The starting design was a 94-residue minibinder that laid its beta strands against an ArsR family transcriptional regulator from Halobacteria.

Target sequence: MTTDHHESDVGSSLDAMFDVLSHRYRRRILVEVYRRTDRRRRSAFRVEAFSTRDELPEACRVRLHHVHLPKLAAAGFITWDRERGVVDRGPRFREIEPAIRLLHDNREKLPDDWL

Starting binder: MSRASLEVVKIRARLPTGELREVYEIEFYDGDIMEAGAKFPVDEPKEEVVELLEEVKEQLRGNPALAELAEAAIDVFRELSVEEAVRELRRRYQ

Here is the predicted structure of the unmutated complex.
Amino acid sequence: MTTDHHESDVGSSLDAMFDVLSHRYRRRILVEVYRRTDRRRRSAFRVEAFSTRDELPEACRVRLHHVHLPKLAAAGFITWDRERGVVDRGPRFREIEPAIRLLHDNREKLPDDWL
Amino acid sequence: MSRASLEVVKIRARLPTGELREVYEIEFYDGDIMEAGAKFPVDEPKEEVVELLEEVKEQLRGNPALAELAEAAIDVFRELSVEEAVRELRRRYQ
Repeated sequence: MTTDHHESDVGSSLDAMFDVLSHRYRRRILVEVYRRTDRRRRSAFRVEAFSTRDELPEACRVRLHHVHLPKLAAAGFITWDRERGVVDRGPRFREIEPAIRLLHDNREKLPDDWL
Repeated sequence: MSRASLEVVKIRARLPTGELREVYEIEFYDGDIMEAGAKFPVDEPKEEVVELLEEVKEQLRGNPALAELAEAAIDVFRELSVEEAVRELRRRYQ
């Protein structure tokens, strides 16, 4: 029981991690949250600030709000205040952070559609 | 301490073309929350940076203190080269 909670949470967190990482926009959101981690007091951002005018067409923005943000929030990797439109680190972000750090620090080595 | 602030960072970002470039990001904060930002390659013509910042200022119309910072940034980019403007904004606000 004691080790089961730890090991089960880690194993379940790994499966949840790969599931959220399966989509480019979720990877980009998590990298944005990670990039602001060293600036902890400024890790929160309004969803609209995440996009540039050429990066999020209306269809992509709809899926961001209806699919990607809910999925990341349900997994605990972000918090999402729908009323304020604000995203921040979630209670389980530290579990995915090593994977996000690897993606961020090695982006030159990654295929261009990964981030 | 003022709630409204501006910060300029240089990051590596992938453009929609797939090209990885050095970009400046001008970040507008209300307290700890980034309310808006402008990203542009470090070699972006300043006229394009001004146009982008005008859009950001419109985004910020509900936050007069941040809209004033966006207008100040616009004025700086109109008068100076991009590199000089970035240095000036950092001097004023960071």

Every structure and outcome here was predicted computationally, and none has been tested experimentally.

The binder's third strand paired with a target strand, with Met34 making backbone hydrogen bonds to target Ala44 and Arg46. On its second strand, Glu25 and Glu27 faced a positive patch formed by target Arg35, Arg36 and Arg39. Binder Arg12, Arg14 and Leu20 met the region around target Arg107 and Glu108.

Each candidate was built on the best design so far, the parent, and its swaps were kept only if it came out ahead.

The first candidate combined I33R and E48Y. Binder Ile33 rested on target Phe45 and Val86, while Glu48, in the first helix, grazed target Arg53. The swaps made for a much worse predicted binder, with no reliable placement on the target. A charge on that hydrophobic patch was plausibly costly.

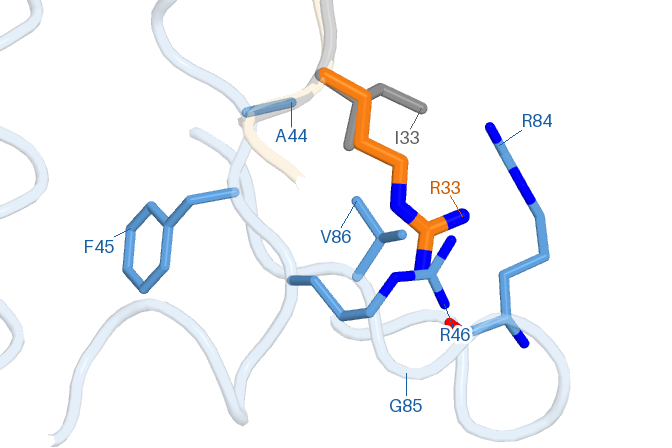
I33R is laid onto the parent's pose, with the old side chain gray, the new one orange and target residues, including Phe45 and Val86, blue. Each close-up shows one of several predicted models, with close polar atoms joined by dashes; the description keeps to bonds found in a majority of the models.

Next came Y29P and R90E. Second-strand Tyr29 hydrogen-bonded to target Arg36 and leaned on Arg42; binder Arg90, in the third helix, had no lasting contact. After these swaps, the binder was expected to bind far more loosely. No dependable complex emerged, perhaps because proline, lacking a backbone NH, fits poorly in strands.

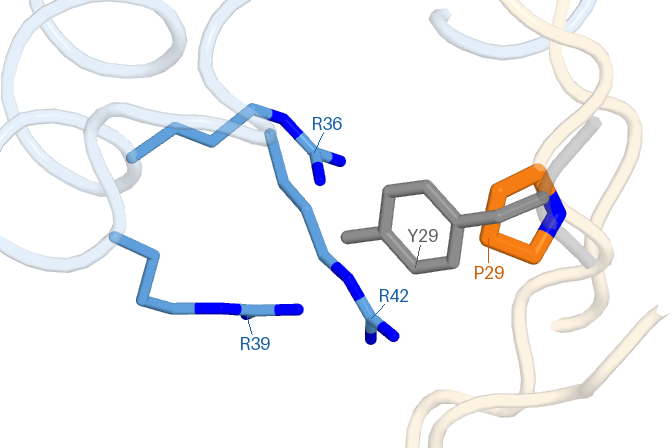
Y29P is overlaid on the parent's pose near target Arg36, Arg39 and Arg42.

D32S and E51M changed a loop aspartate that brushed target Arg42 and Ala44, and a helix glutamate that brushed target Arg53. Predicted binding strength was far below the parent's, and the binder's position became uncertain. Such faint contacts did not explain the drop.

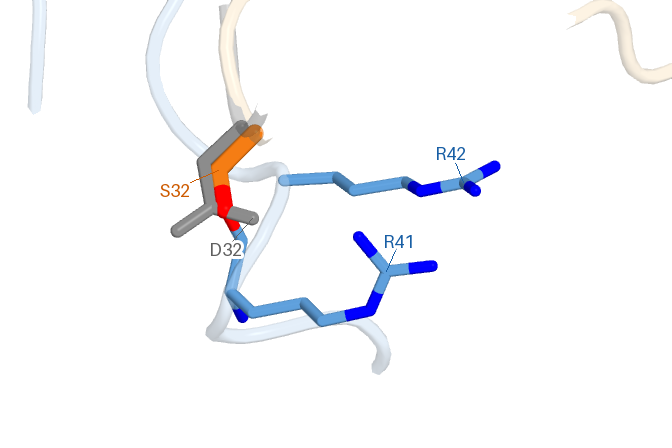
D32S is laid onto the parent's pose beside target Arg41 and Arg42.

G18K and L20F both fell on the second strand, where Gly18 skimmed target Asp112 and Leu20 lay against target Arg107 and Glu108. The pair made for a better predicted binder, which became the parent. The new residues kept the same partners, and phenylalanine may have covered those long side chains more fully. Elsewhere, binder Glu25 lost its close approach to the like-charged target Glu32, while Glu27 lost salt bridges to target Arg35 and Arg39.

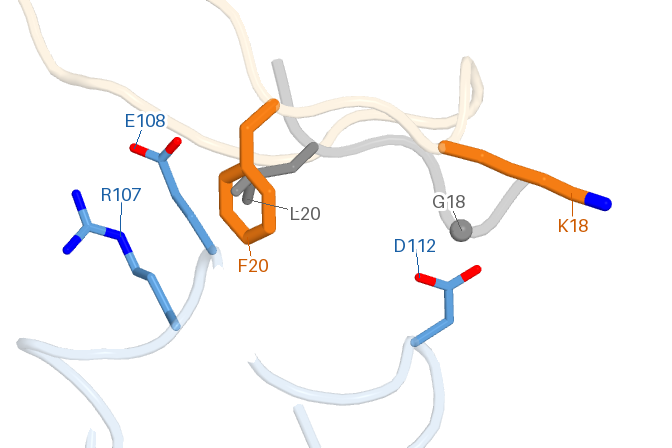
L20F and G18K appear with target Arg107, Glu108 and Asp112.

E7R and E35Q replaced strand glutamates that, in this parent, formed salt bridges with target Arg40 and Arg46, respectively. Afterward, the binder was predicted to hold on much more loosely. Gln35 still lay against target Arg46, without the bridge, and Arg7 sat near target Arg42. Repulsion between Arg7 and that positive loop was a likely contributor.

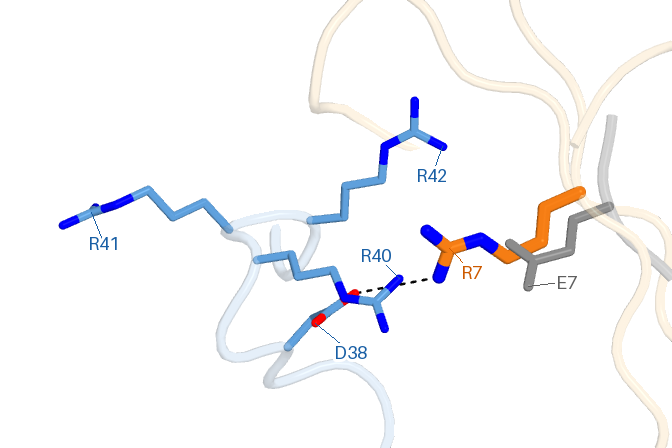
E7R is shown beside target Asp38, Arg40, Arg41 and Arg42.

Another candidate paired E35Y with K39R on the third strand. Glu35 had its bridge to target Arg46, while Lys39 made no persistent contact in the parent. Computed binding strength rose, and both swaps were kept. Tyr35 rested on target Arg46, suggesting that this position did not need a charge. The binder's new Arg39 lay against target Arg53, despite like charges there and at target Arg35, and Glu27 regained its bridge to the target's own Arg39. Better packing may have outweighed the repulsion.

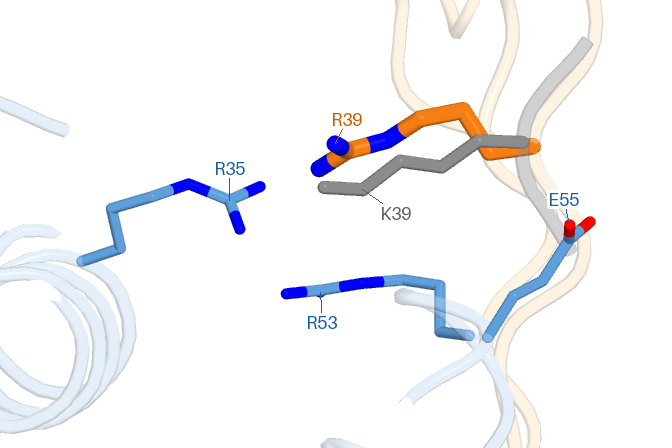
K39R appears with target Arg35, Arg53 and Glu55.

I11V and E25R followed. First-strand Ile11 only grazed target Arg35, whereas Glu25 formed salt bridges with target Arg35 and Arg53. These swaps made for a far poorer binder in the prediction. Val11 had no regular contact, and Arg25 sat near target Arg35 and Arg36, probably turning attraction into repulsion.

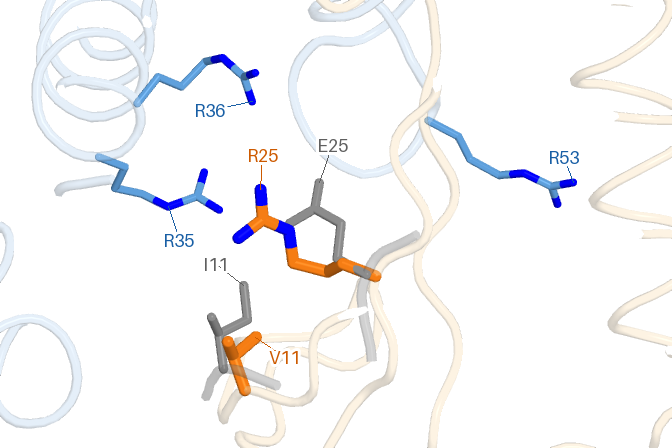
E25R and I11V are shown with target Arg35, Arg36 and Arg53.

V9I and Y29L altered a first-strand valine that skimmed target Arg39 and a tyrosine that hydrogen-bonded to target Arg36 while leaning on Arg41 and Ser43. After the swaps, the binder was predicted to bind tighter, and it took over as parent. Ile9 still skimmed target Arg39, and Leu29 only brushed Arg36 and Ser43, so the tyrosine's hydrogen bond seemed dispensable. The gain may have been indirect: binder Met34 settled onto target Ala49 and binder Arg39 bridged to target Asp54, although Arg14 lost a bridge to target Asp112.

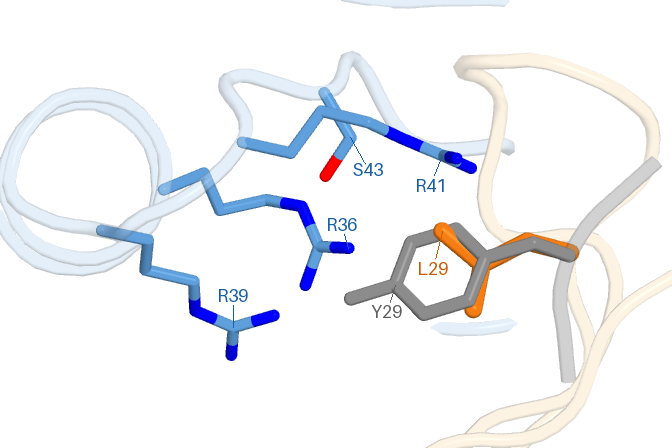
Y29L appears among target Arg36, Arg39, Arg41 and Ser43.

R14D came with M34W. First-strand Arg14 touched target Asp112, and Met34, besides pairing backbones, nestled against target Arg36, Phe45 and Ala49. Modelled affinity fell far below the parent's, with no convincing bound arrangement. Tryptophan may have fit poorly in methionine's place, and aspartate could have repelled Asp112.

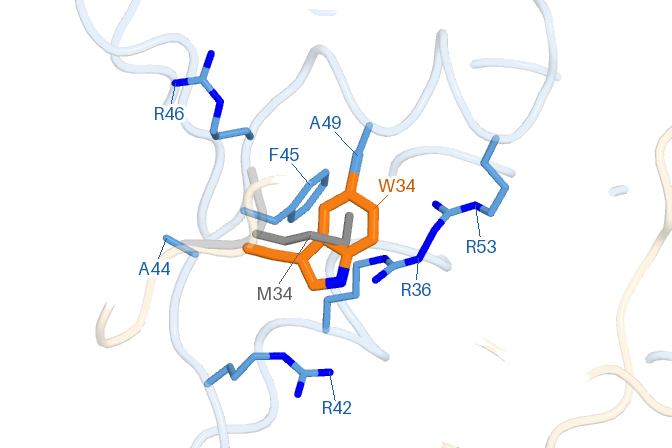
M34W is shown with target Arg36, Ala44, Phe45, Arg46 and Ala49.

E25M and Q59V replaced the glutamate bridging target Arg35 and Arg53 and a first-helix glutamine that hydrogen-bonded to target Thr52. The result was a much worse predicted binder that could not be placed reliably. Neither nonpolar side chain could supply those polar interactions, a likely reason.

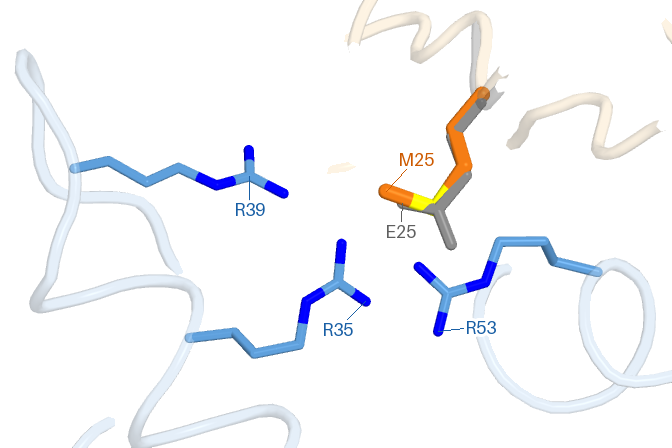
E25M is laid onto the parent's pose near target Arg35, Arg39 and Arg53.

F20Y and E27D came next. Phe20 covered target Arg107 and Glu108, and Glu27 bridged target Arg36 and Arg39 while lying near Glu32. With these swaps, binding was expected to be far looser. The binder shifted, leaving Tyr20 grazing target Arg101 and Asp27 paired with target Arg42. Its Arg12 lost hold of target Arg107 and Glu108, and Ile33 left target Phe45. The shorter acid or the added hydroxyl may have disfavored the earlier fit.

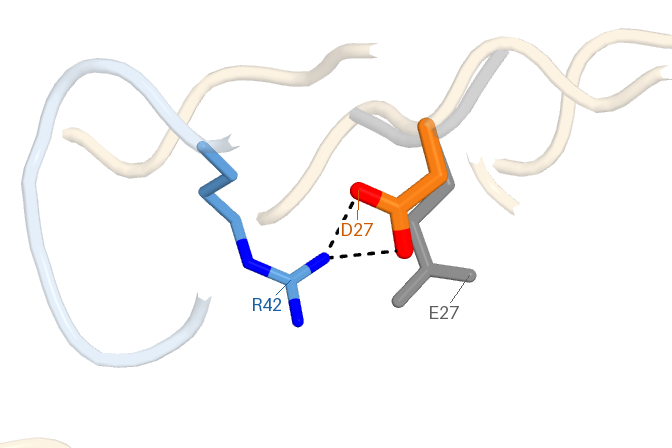
E27D appears beside target Arg42, with the parent laid onto the new pose.

E27D was then paired with D32R. Besides Glu27's arginine contacts, this involved Asp32, which now bridged to target Arg41 and shared a backbone hydrogen bond with target Ala44. Predicted affinity was far lower than the parent's, and no trustworthy pose appeared. An arginine facing Arg41 would plausibly be repelled, and Asp27 may have lacked reach.

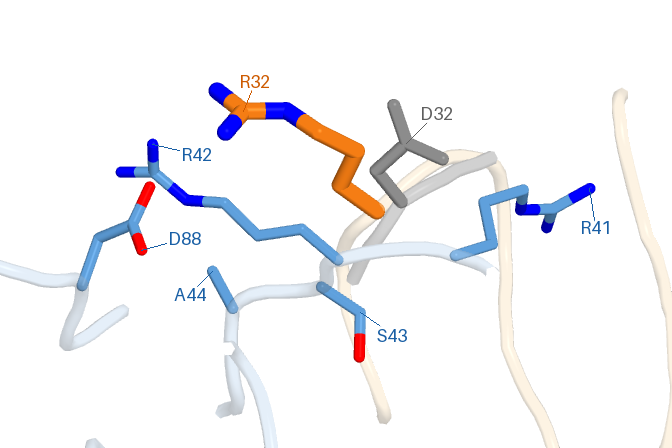
D32R is overlaid on the parent's pose near target Arg41, Arg42 and Ala44.

F20Y and I33F enlarged the ring on target Arg107 and Glu108 and the isoleucine on target Phe45 and Val86. Together they made for a far weaker modelled binder, its placement unresolved. Shape may have mattered at position 33 as well as hydrophobicity, though the tyrosine could equally have been responsible.

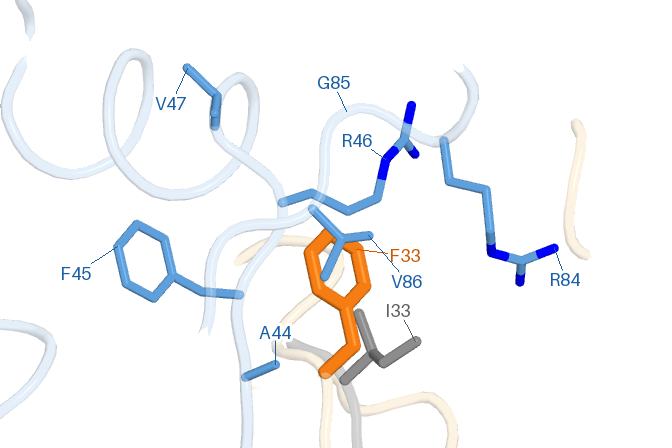
I33F is laid onto the parent's pose by target Phe45, Arg84 and Val86.

In the R12N and E25P candidate, the outgoing Arg12 had a backbone hydrogen bond to target Arg107 and a salt bridge to Glu108, and Glu25 held target Arg35 and Arg53. After the swaps, the binder was predicted to bind much more loosely. It had no clear docking position, possibly because charge pairs were lost and proline disturbed the second strand.

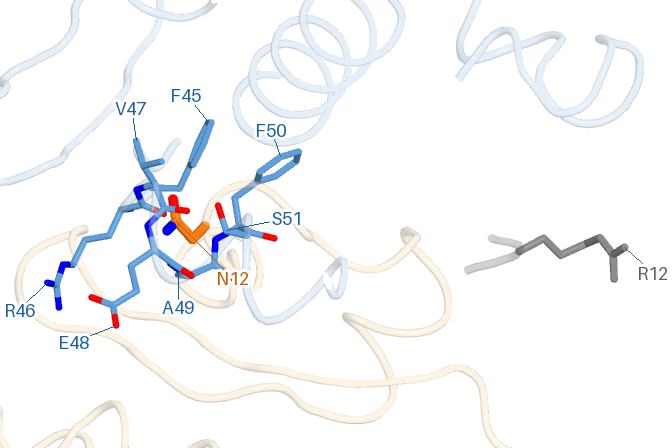
R12N is overlaid on the parent's pose, with target Phe45 through Ser51 drawn.

R14G and E25F changed the arginine resting on target Asp112 and the same bridging glutamate. Computed binding strength was far beneath the parent's, with no credible complex. Phenylalanine could not balance the target's arginines, and glycine may have loosened the first strand.

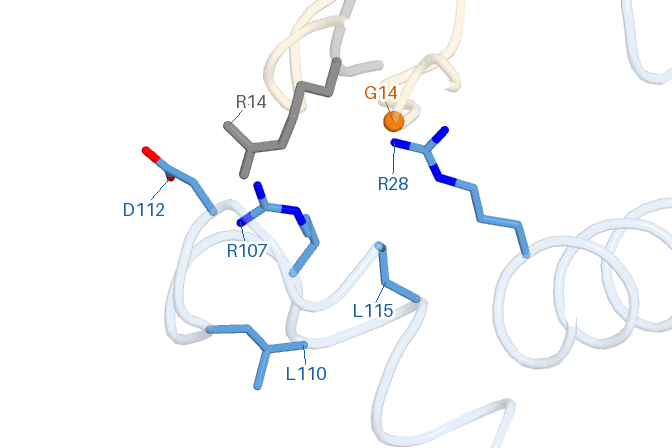
R14G appears with target Arg107, Leu110 and Asp112.

D32L and I33A altered neighbors, one tied to target Arg41 and Ala44, the other seated on target Phe45 and Val86. They made for a much poorer predicted binder, whose position was uncertain. Removing the charge and shrinking the hydrophobic side chain probably weakened this stretch.

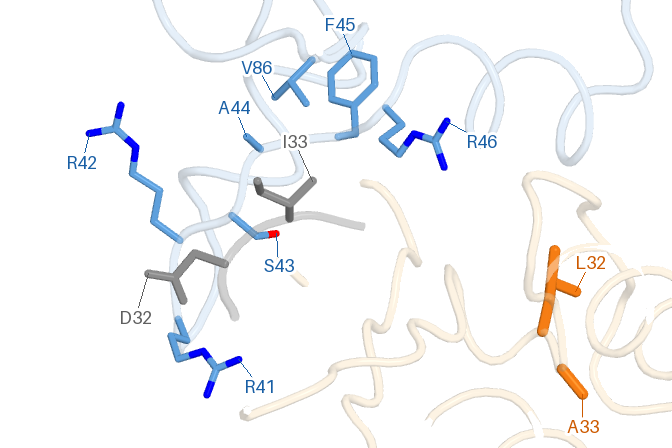
I33A and D32L are laid onto the parent's pose near target Arg41, Ala44, Phe45 and Val86.

R14W and M34I replaced the binder's contact with target Asp112 and the methionine against target Arg36, Phe45 and Ala49. Afterward, far looser binding was predicted, and no pose could be trusted. Branched isoleucine may not have reproduced methionine's flexible reach, though losing Arg14 could also have mattered.

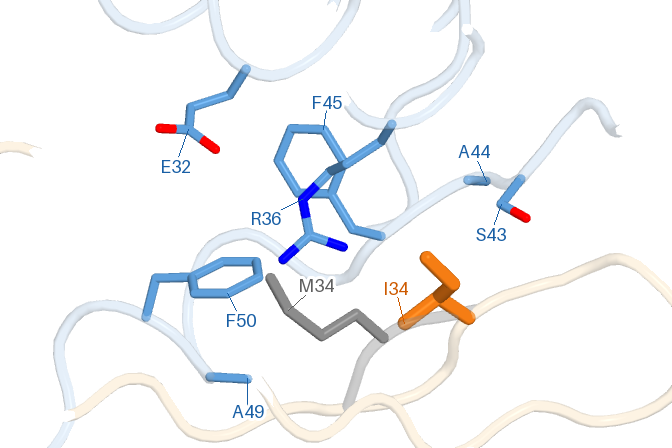
M34I is shown with target Arg36, Ala44, Phe45 and Ala49.

The best design overall carried V9I, G18K, L20F, Y29L, E35Y and K39R. It was predicted to bind far better than the start, with a confidently modelled interface.

Final binder: MSRASLEVIKIRARLPTKEFREVYEIEFLDGDIMYAGARFPVDEPKEEVVELLEEVKEQLRGNPALAELAEAAIDVFRELSVEEAVRELRRRYQ

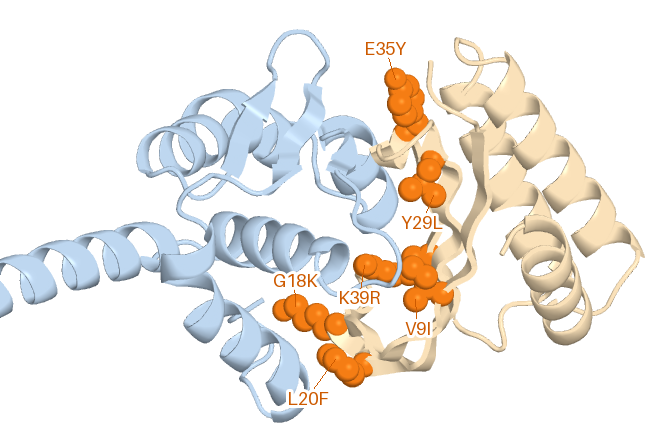
The whole final complex shows the target in pale blue and the binder in pale orange, with side chains that differ from the start as orange spheres.

Because swaps came in pairs, each position's role remains an inference. The predictions favored a binder that paired with the target's strand at Ala44 and Arg46, with Ile33 on target Phe45 and Val86 and a flexible Met34 alongside. They favored acids facing the target's arginines, namely Glu25, Glu27 and Asp32, and retained Glu7. Binder Arg12 and Arg14 suited the acidic target Glu108 and Asp112, while Phe20, Tyr35 and binder Arg39 offered broad surfaces to long target side chains. The things to avoid were positive charges at binder positions 7, 25 and 32, an uncharged residue at 25, a shorter acid at 27, prolines in the second strand, and reshaping the hydrophobic pair at 33 and 34.